# Editing a nanobody against a DUF3168 domain-containing protein

The target is a DUF3168 domain-containing protein, and the sequence here may cover just one domain of it. The modelled site spans parts of two helices, the loops that follow the first helix, and the start of a strand.

Target sequence: MIEEVILNYLRENAFSCYMSMPEKPSGNFCILEKTGDSPDEGIYTAMLAVQSYGSSDFSAAQLSHFVVQAMLDADTLPEIVSCDLVTEYNFPDTTRKRPRYQAVFSITHY

Starting nanobody (VHH): QVQLQESGGGLVQPGGSLRLSCAASGTDKPLDMAGWYRQAPGKERELVASIFGEGMASYAESVEGRFTISRDNVKNTLYLQMNSLKPEDTAMYYCRDVDSNSWGQGTQVTVSS

The predicted pose of the binder on its target:
């Protein structure tokens, strides 16, 4: 599963990253969500969102910047053909009242 | 070539404290993306704490409120202050610099009564 590959990649790059909101989140952390995946002749294109939580808009944006830097190098993984940033924006979690940025990536993978 | 050396591990009683250090050499560059990982016997290595940029920190849920990561850019040294230690914190602790893909050799932490 491509989302598990990316989750492990982000964790190896020192991000506290999860597939769902942890019960007791501490400090800054990331949530990884796959929003789509489509096959094309043995190659897949996935859309993944990385949601970066911080204690302020500034810290969430900083975390998102580091996430983007790491994700743009994800094509060093043998499973990944390319990983491109689609968009990045301020995306506050209004339900939990937490600062958050969202970065969306298009990933071509085997 | 970045070289990382951990120190400060040892045997401690439950509820005790330890401070781990990770000295970086072979670079003038600050440890801009760095962290502490641990590996207990029979388990996979897990991220414990990380520090980014100007000192932004993240922590594993299991160490929340007990551990504090910090960095001294003048000494190029990463620290992990571990308080309220529990037997489940027993592991080999490794520091890592992400930019150089460097790992230390590890320092053993043993929490036992």
């Amino acid at each position: 599963m491509i989302e598990e590959v990316i989750l492990n990649y982000l964790r190896e790059n020192a991000f506290s990253c999860y597939m769902s909101m942890p019960e007791k989140p501490s400090g800054n952390f990331c949530i990884l969500e796959k929003t789509g995946d489509s096959p094309d002749e043995g190659i897949y294109t996935a859309m993944l969102a990385v949601q970066s939580y911080g204690s302020s808009d500034f810290s969430a944006a900083q975390l998102s910047h580091f996430v983007v830097q790491a994700m743009l190098d994800a094509d060093t993984l043998p499973e990944i053909v390319s990983c491109d940033l689609v968009t990045e924006y301020n995306f506050p979690d209004t339900t939990r009242k937490r600062p958050r940025y969202q970065a969306v990536f298009s990933i071509t993978h085997y | 070539q970045v070289q990382l050396q951990e120190s400060g591990g040892g045997l401690v009683q439950p509820g005790g404290s330890l401070r781990l250090s990770c000295a970086a050499s072979g670079t003038d560059k600050p440890l801009d993306m760095a962290g502490w990982y641990r590996q207990a016997p029979g388990k996979e290595r897990e991220l414990v704490a990380s520090i980014f940029g100007e000192g932004m920190a993240s922590y594993a849920e299991s160490v929340e409120g007990r551990f504090t990561i910090s960095r001294d850019n003048v000494k190029n040294t990463l620290y992990l202050q571990m308080n309220s230690l529990k037997p489940e914190d027993t592991a080999m602790y490794y520091c890592r610099d992400v930019d150089s893909n460097s790992w230390g050799q590890g320092t053993q932490v043993t929490v036992s009564s």

Every structure and outcome here is computed by a prediction model, and none is measured in an assay. Numbering runs sequentially along each chain, without an antibody scheme.

In the starting model, the binder's M33, L47, S50 and F52 gather around target A14, F15 and F66, while its CDR2 residues M56, A57 and S58 meet target N28. Binder Y37 and R96 hydrogen-bond to the backbone near the end of the target's first helix, and binder E61 and E64 reach the target loop from P22 to S26. Each candidate is built on the running best and compared with it.

## A57→L

The predicted effect of A57→L is neutral, so the starting design remains the running best. This CDR2 alanine hydrogen-bonds to target N28 through its backbone, whereas leucine only grazes that residue. The contacts don't explain why losing those bonds costs so little.

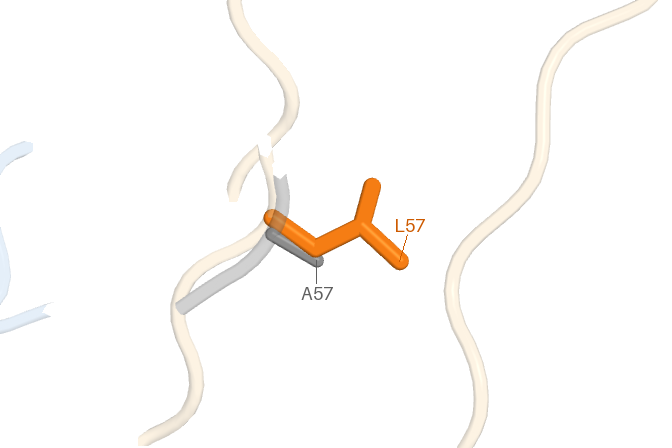
A57→L, with the old side chain in gray and the new one in orange; target residues are blue in close-ups, but none is near enough to appear here. In every panel, a dashed line is a polar contact in that particular model; the description keeps to bonds found in a majority of the models.

## F52→W

F52→W scores below the running best and is dropped. The CDR2 phenylalanine rests against target A14, F15 and F66. Tryptophan keeps these partners, reaches target L63 and adds a hydrogen bond to the A14 backbone. Despite the extra contact, the larger ring may fit this hydrophobic patch less comfortably.

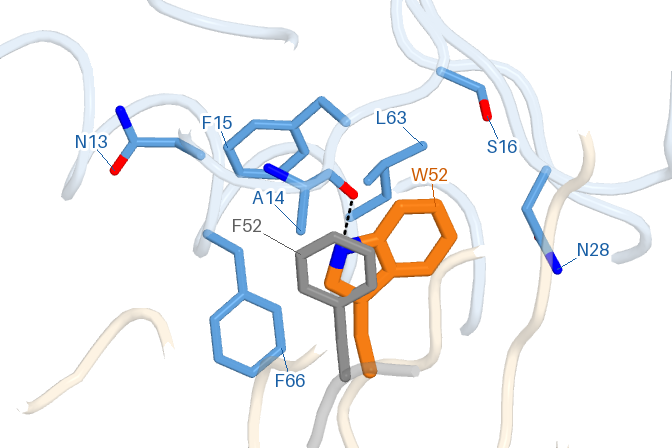
F52→W beside target A14, F15, L63 and F66.

## A34→V

A34→V scores about level with the running best and is not kept. In CDR1, alanine just brushes target A14, and valine makes no consistent contact. Binder M56 also loses its packing against target S59, at no apparent cost.

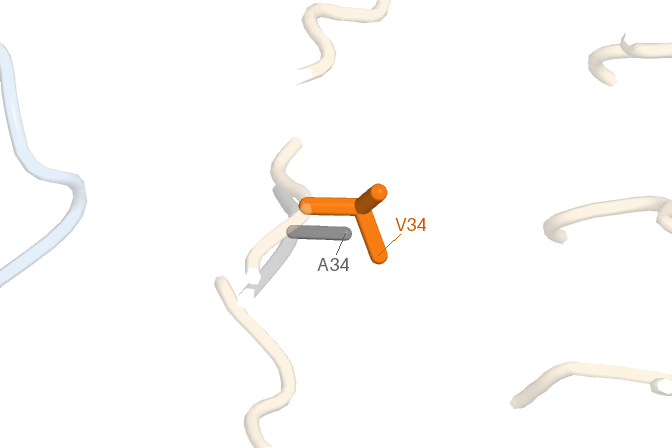
A34→V, with no target residue close enough to draw.

## R96→Y

R96→Y brings a predicted loss, so arginine stays. This CDR3 residue hydrogen-bonds to the backbone of target E12, and with tyrosine the model cannot place the binder reliably. A flexible, positively charged donor probably suits the exposed carbonyls at a helix end better than a rigid phenol does.

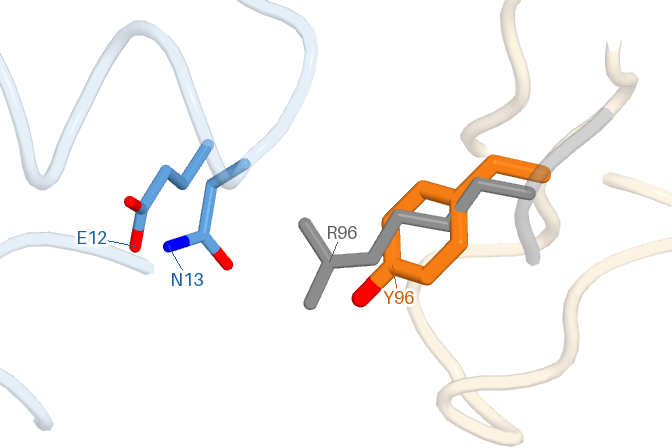
R96→Y near target E12 and N13.

## S58→R

With S58→R, the candidate scores far below the running best and is discarded. The CDR2 serine hydrogen-bonds to the backbone of target N28. Arginine leaves the binding arrangement uncertain, so its contacts cannot be read, but its length and charge may be hard to accommodate between the target's loops.

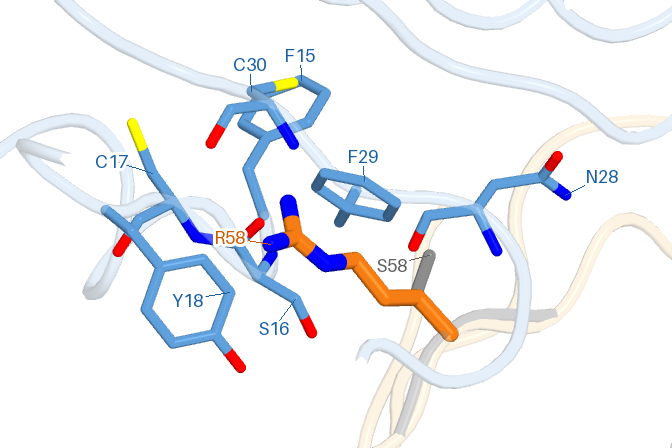
S58→R laid onto the earlier design's pose, among target residues including F15, S16, Y18, N28 and F29.

## V98→F

The predicted effect of V98→F is negative, and valine is retained. This CDR3 valine lies against target N13. Phenylalanine instead meets target F58 and Q62, with the binder docked differently. One reading is that the ring fits poorly beside N13 and favors another, less suitable arrangement.

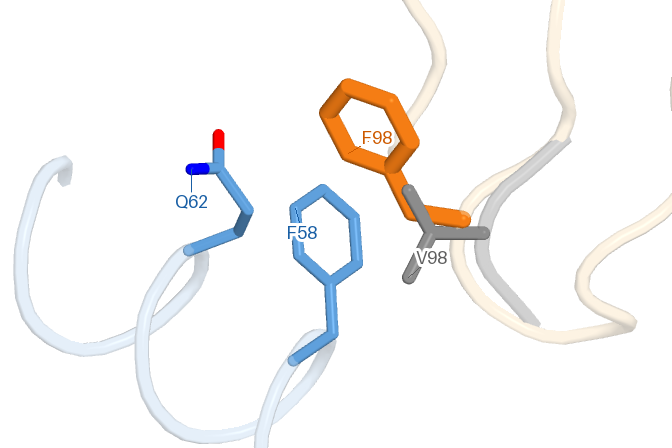
V98→F with target F58 and Q62, the old binder laid onto the new pose.

## S58→H

S58→H gives a large predicted loss and is set aside. Serine's hydrogen bond to the target N28 backbone has no identifiable replacement, because the model finds no dependable pose. A stiff ring so close to the binder's main chain may be the wrong shape for this space.

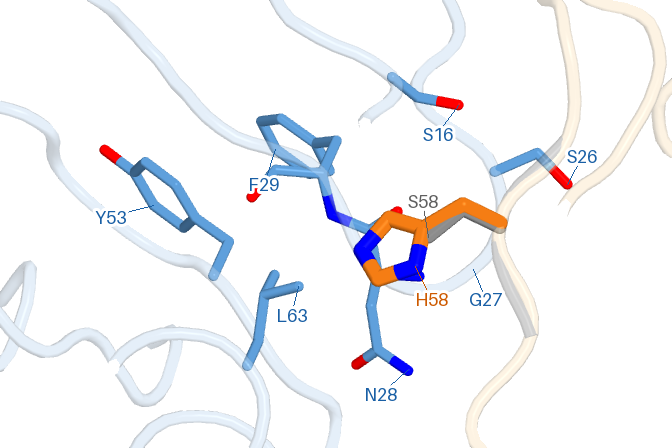
S58→H laid onto the earlier design's pose, near target S16, S26, G27, N28 and F29.

## F52→L

F52→L is a predicted gain and becomes the running best. Leucine keeps phenylalanine's packing against target F15 and F66 while giving up the contact with target A14. Taken with the tryptophan result, this suggests that a compact aliphatic side chain fits beside the target's rings better than another aromatic does.

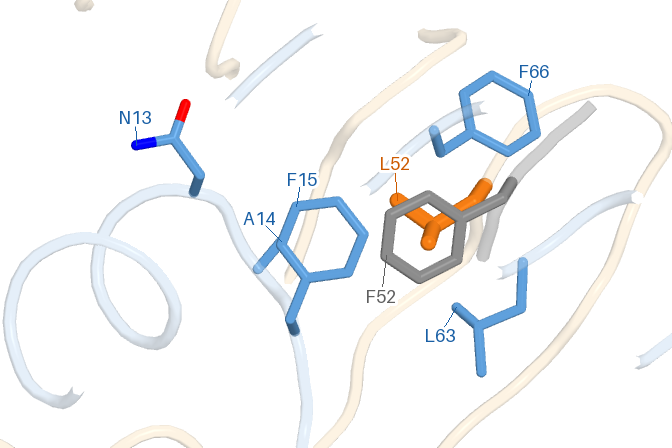
F52→L next to target A14, F15, L63 and F66.

## S58→W

The predicted effect of S58→W is strongly negative, leaving the running best unchanged. Where serine bonds to the backbone of target N28, tryptophan yields no trustworthy placement of the binder. As with histidine, a rigid ring plausibly cannot adapt to the surrounding loops.

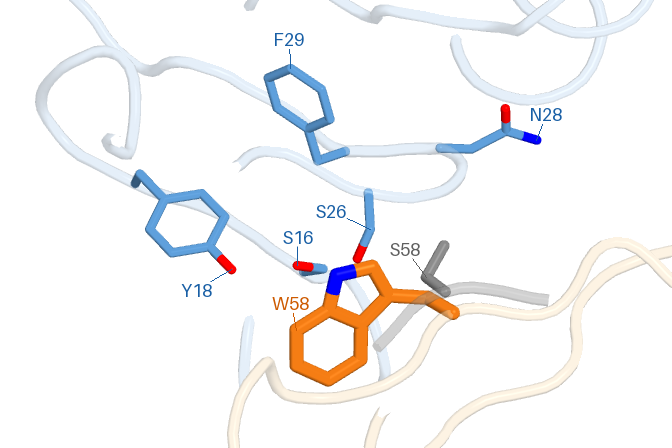
S58→W with target S16, Y18, S26, N28 and F29.

## G53→S

G53→S scores below the running best, so this CDR2 glycine stays. Glycine only skims target F66, and serine packs against it. Elsewhere, however, binder M56 loses F66 and binder E61 loses target P22. Adding a side chain may shift the loop or restrict its backbone, disturbing the fit beyond the edited position.

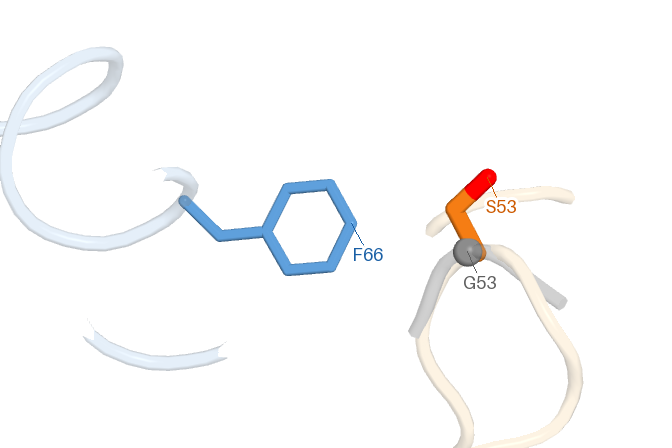
G53→S beside target F66.

## M56→L

M56→L scores above the running best and is carried forward with F52→L. In the preceding model, this CDR2 methionine contacts target N28, Q62, L63 and F66. Leucine keeps N28, Q62 and L63 and touches target S59 in place of F66. A shorter, less flexible hydrophobic side chain may settle more readily against this helix face.

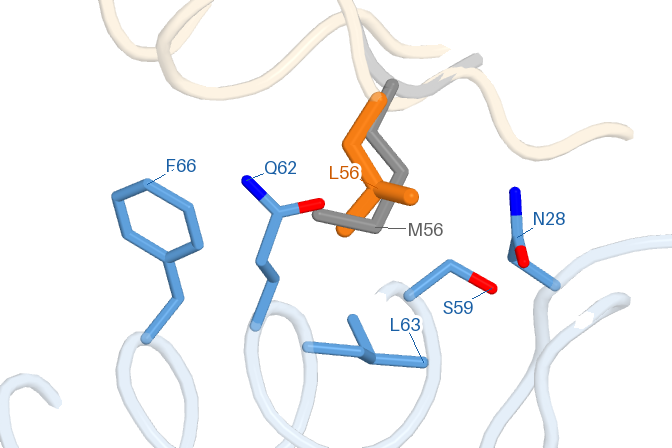
M56→L among target N28, S59, Q62, L63 and F66.

## S58→Q

The predicted effect of S58→Q is positive, and it joins both leucine edits in the running best. Serine touches target N28 and bonds to its backbone. Glutamine still lies against N28, adds packing with target F15 and S16, and hydrogen-bonds to the S16 backbone instead.

The losses with arginine, histidine and tryptophan therefore do not mean that the position must stay small. Glutamine is neutral, slender and flexible, which probably lets it reach a new backbone partner without crowding the site.

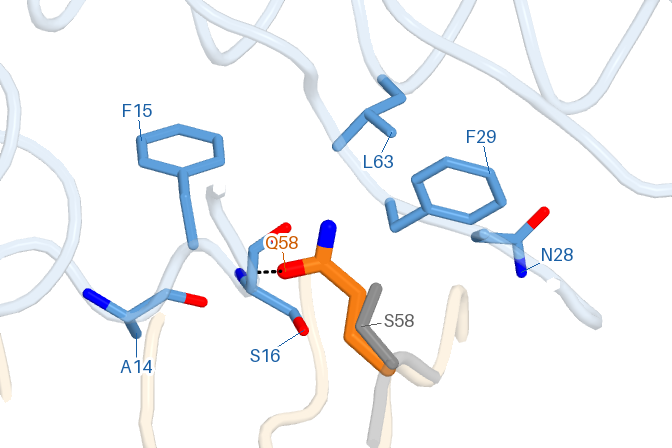
S58→Q with target residues including F15, S16 and N28.

## L52→P

L52→P produces a large predicted loss, so leucine is kept. Leucine sits against target F15 and F66, while the proline candidate has no reliable docking. Proline has less reach, lacks a backbone NH and constrains the main chain, so it may both shrink the hydrophobic contact and distort CDR2.

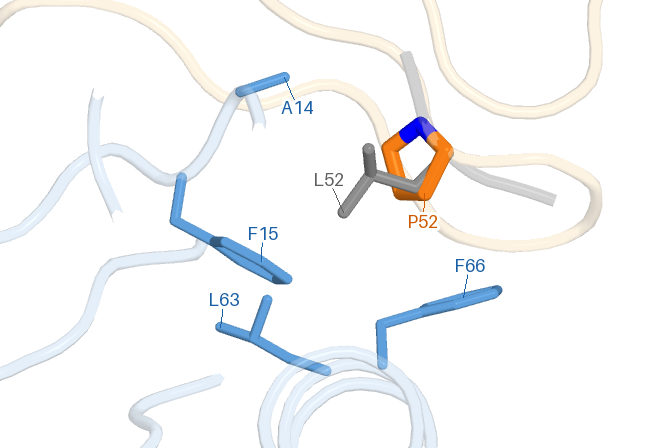
L52→P laid onto the earlier design's pose, with target A14, F15, L63 and F66.

## S50→V

S50→V scores far below the running best and is dropped. This CDR2 serine nestles against target A14 and hydrogen-bonds to its backbone. With valine, the model cannot settle on a convincing complex. The edit removes the hydroxyl and adds a branch near the main chain, and this candidate alone cannot separate those effects.

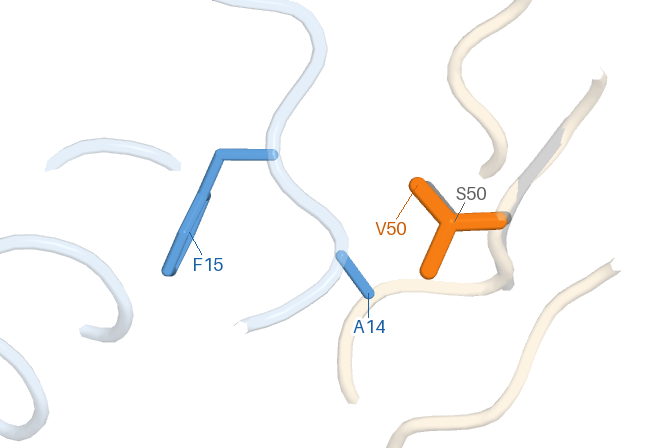
S50→V laid onto the earlier design's pose, beside target A14 and F15.

## L56→Y

A large predicted loss follows L56→Y, and leucine stays. Tyrosine retains packing with target S59 and Q62 and adds a hydrogen bond to Q62, but loses leucine's contacts with target N28 and L63. Binder E61 also gains packing against target K24. The additions apparently cannot make up for a snug fit between N28 and L63, which both methionine and leucine reach.

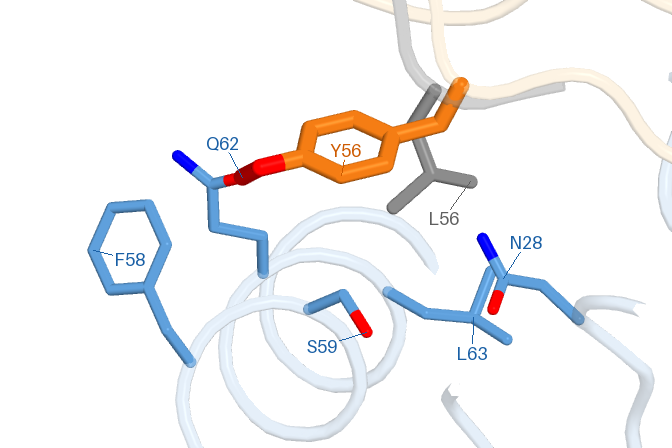
L56→Y near target N28, F58, S59, Q62 and L63.

## N101→G

N101→G leaves the prediction essentially unchanged and is not carried forward. Neither residue holds a steady contact with the target from this CDR3 position, which is consistent with the outcome. Binder M33 picks up packing against target F66, without evident benefit.

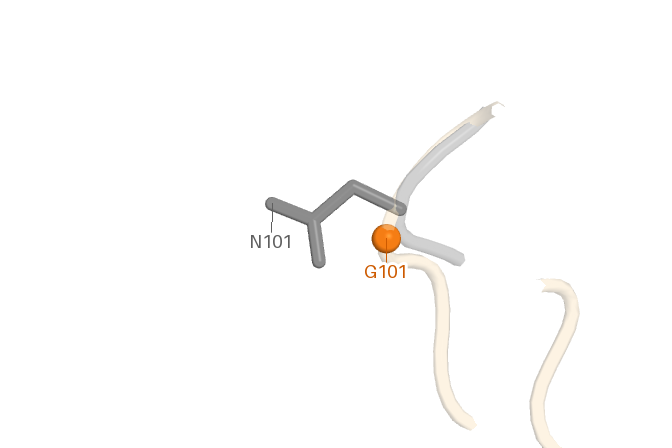
N101→G, with no target residue within drawing range.

## S50→T

The predicted effect of S50→T is strongly negative, so serine remains. Threonine preserves both the packing against target A14 and the bond to its backbone. However, binder Y37 loses its own hydrogen bond to that backbone, and binder L47 loses contact with target F15.

Valine and threonine both branch at the beta carbon, and keeping the hydroxyl does not rescue the design. The likely problem is extra bulk that holds the target loop away from the neighboring framework residues.

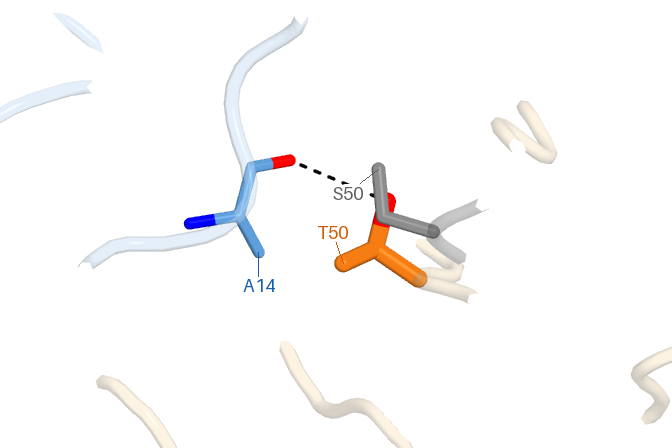
S50→T beside target A14.

## M33→I

M33→I scores on a par with the running best, which keeps methionine. This CDR1 residue trades packing against target F15 for packing against target F66. Exchanging one hydrophobic contact for another seems to be roughly an even swap.

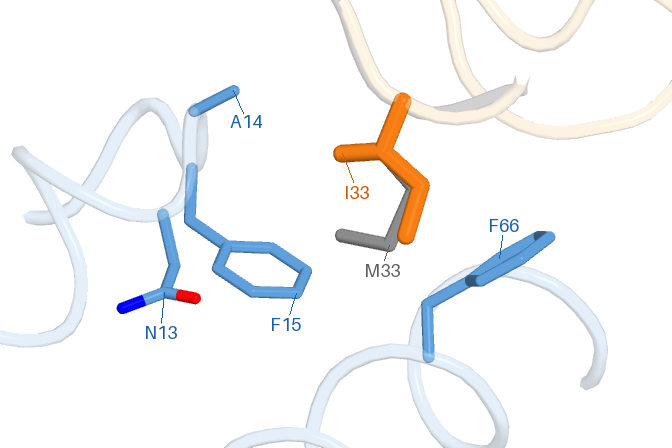
M33→I with target N13, A14, F15 and F66.

## Y59→L

Y59→L shows no appreciable predicted gain or loss and is not adopted. Tyrosine and leucine both make only glancing contact with target S16 and Y18, so the ring at this CDR2 position probably contributes little to the interface.

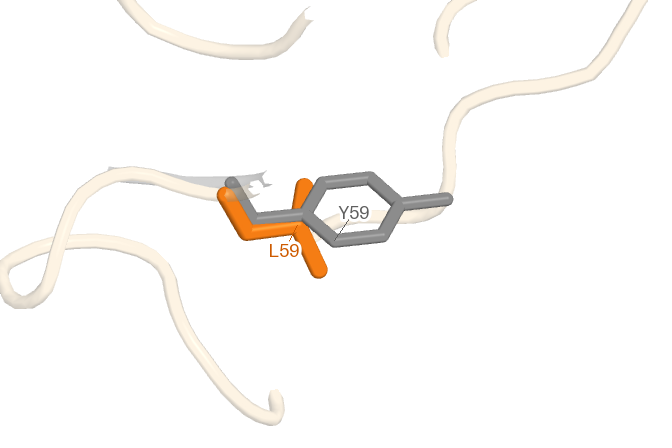
Y59→L, with no target residue near enough to be shown.

## F52→L/M56→L/S58→Q

The overall best design carries F52→L/M56→L/S58→Q, all in CDR2. It scores far above the starting nanobody, and its interface is predicted with confidence.

Final sequence: QVQLQESGGGLVQPGGSLRLSCAASGTDKPLDMAGWYRQAPGKERELVASILGEGLAQYAESVEGRFTISRDNVKNTLYLQMNSLKPEDTAMYYCRDVDSNSWGQGTQVTVSS

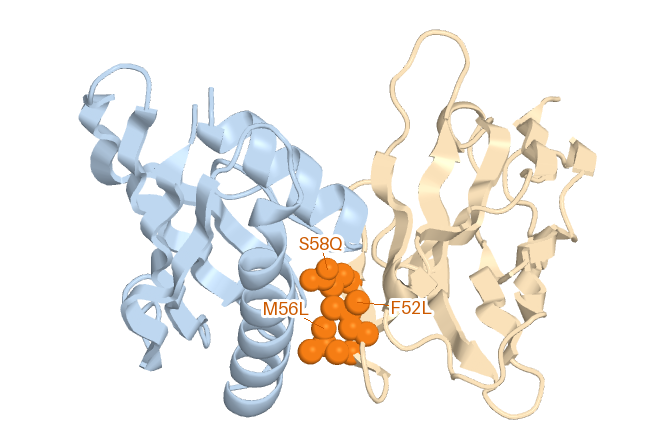
The whole final complex, with the target in pale blue, the binder in pale orange and the side chains of F52→L/M56→L/S58→Q as orange spheres.

## What this target wants from a binder

The predictions favor medium-sized aliphatic side chains on the target's hydrophobic patch, surrounded by polar groups that bond to exposed backbone. Binder L52 covers target F15 and F66, while binder L56 spans target N28 and the helix face at S59, Q62 and L63. At binder position 58, glutamine's flexible, neutral side chain reaches the target S16 backbone. Binder position 50 does best with a small, unbranched serine against target A14.

Around that center, the predictions favor keeping binder G53, R96 and V98, though each is compared with only one alternative. The binder's framework also contributes in the model: Y37 bonds to the backbone of target R11, E12 and A14, L47 lies along target A14 to S16, and E61 and E64 engage the target's P22 to S26 loop. These framework residues are never edited, so their importance is inferred from contacts alone. The edits at binder positions 33, 34, 57, 59 and 101 make little difference.

On the binder, the predictions disfavor beta-branching at 50, tryptophan or proline at 52, tyrosine at 56, and arginine, histidine or tryptophan at 58. Every edit that introduces an aromatic side chain scores below its running best, even when it adds a hydrogen bond, so this site appears to reward a close fit more than added bulk.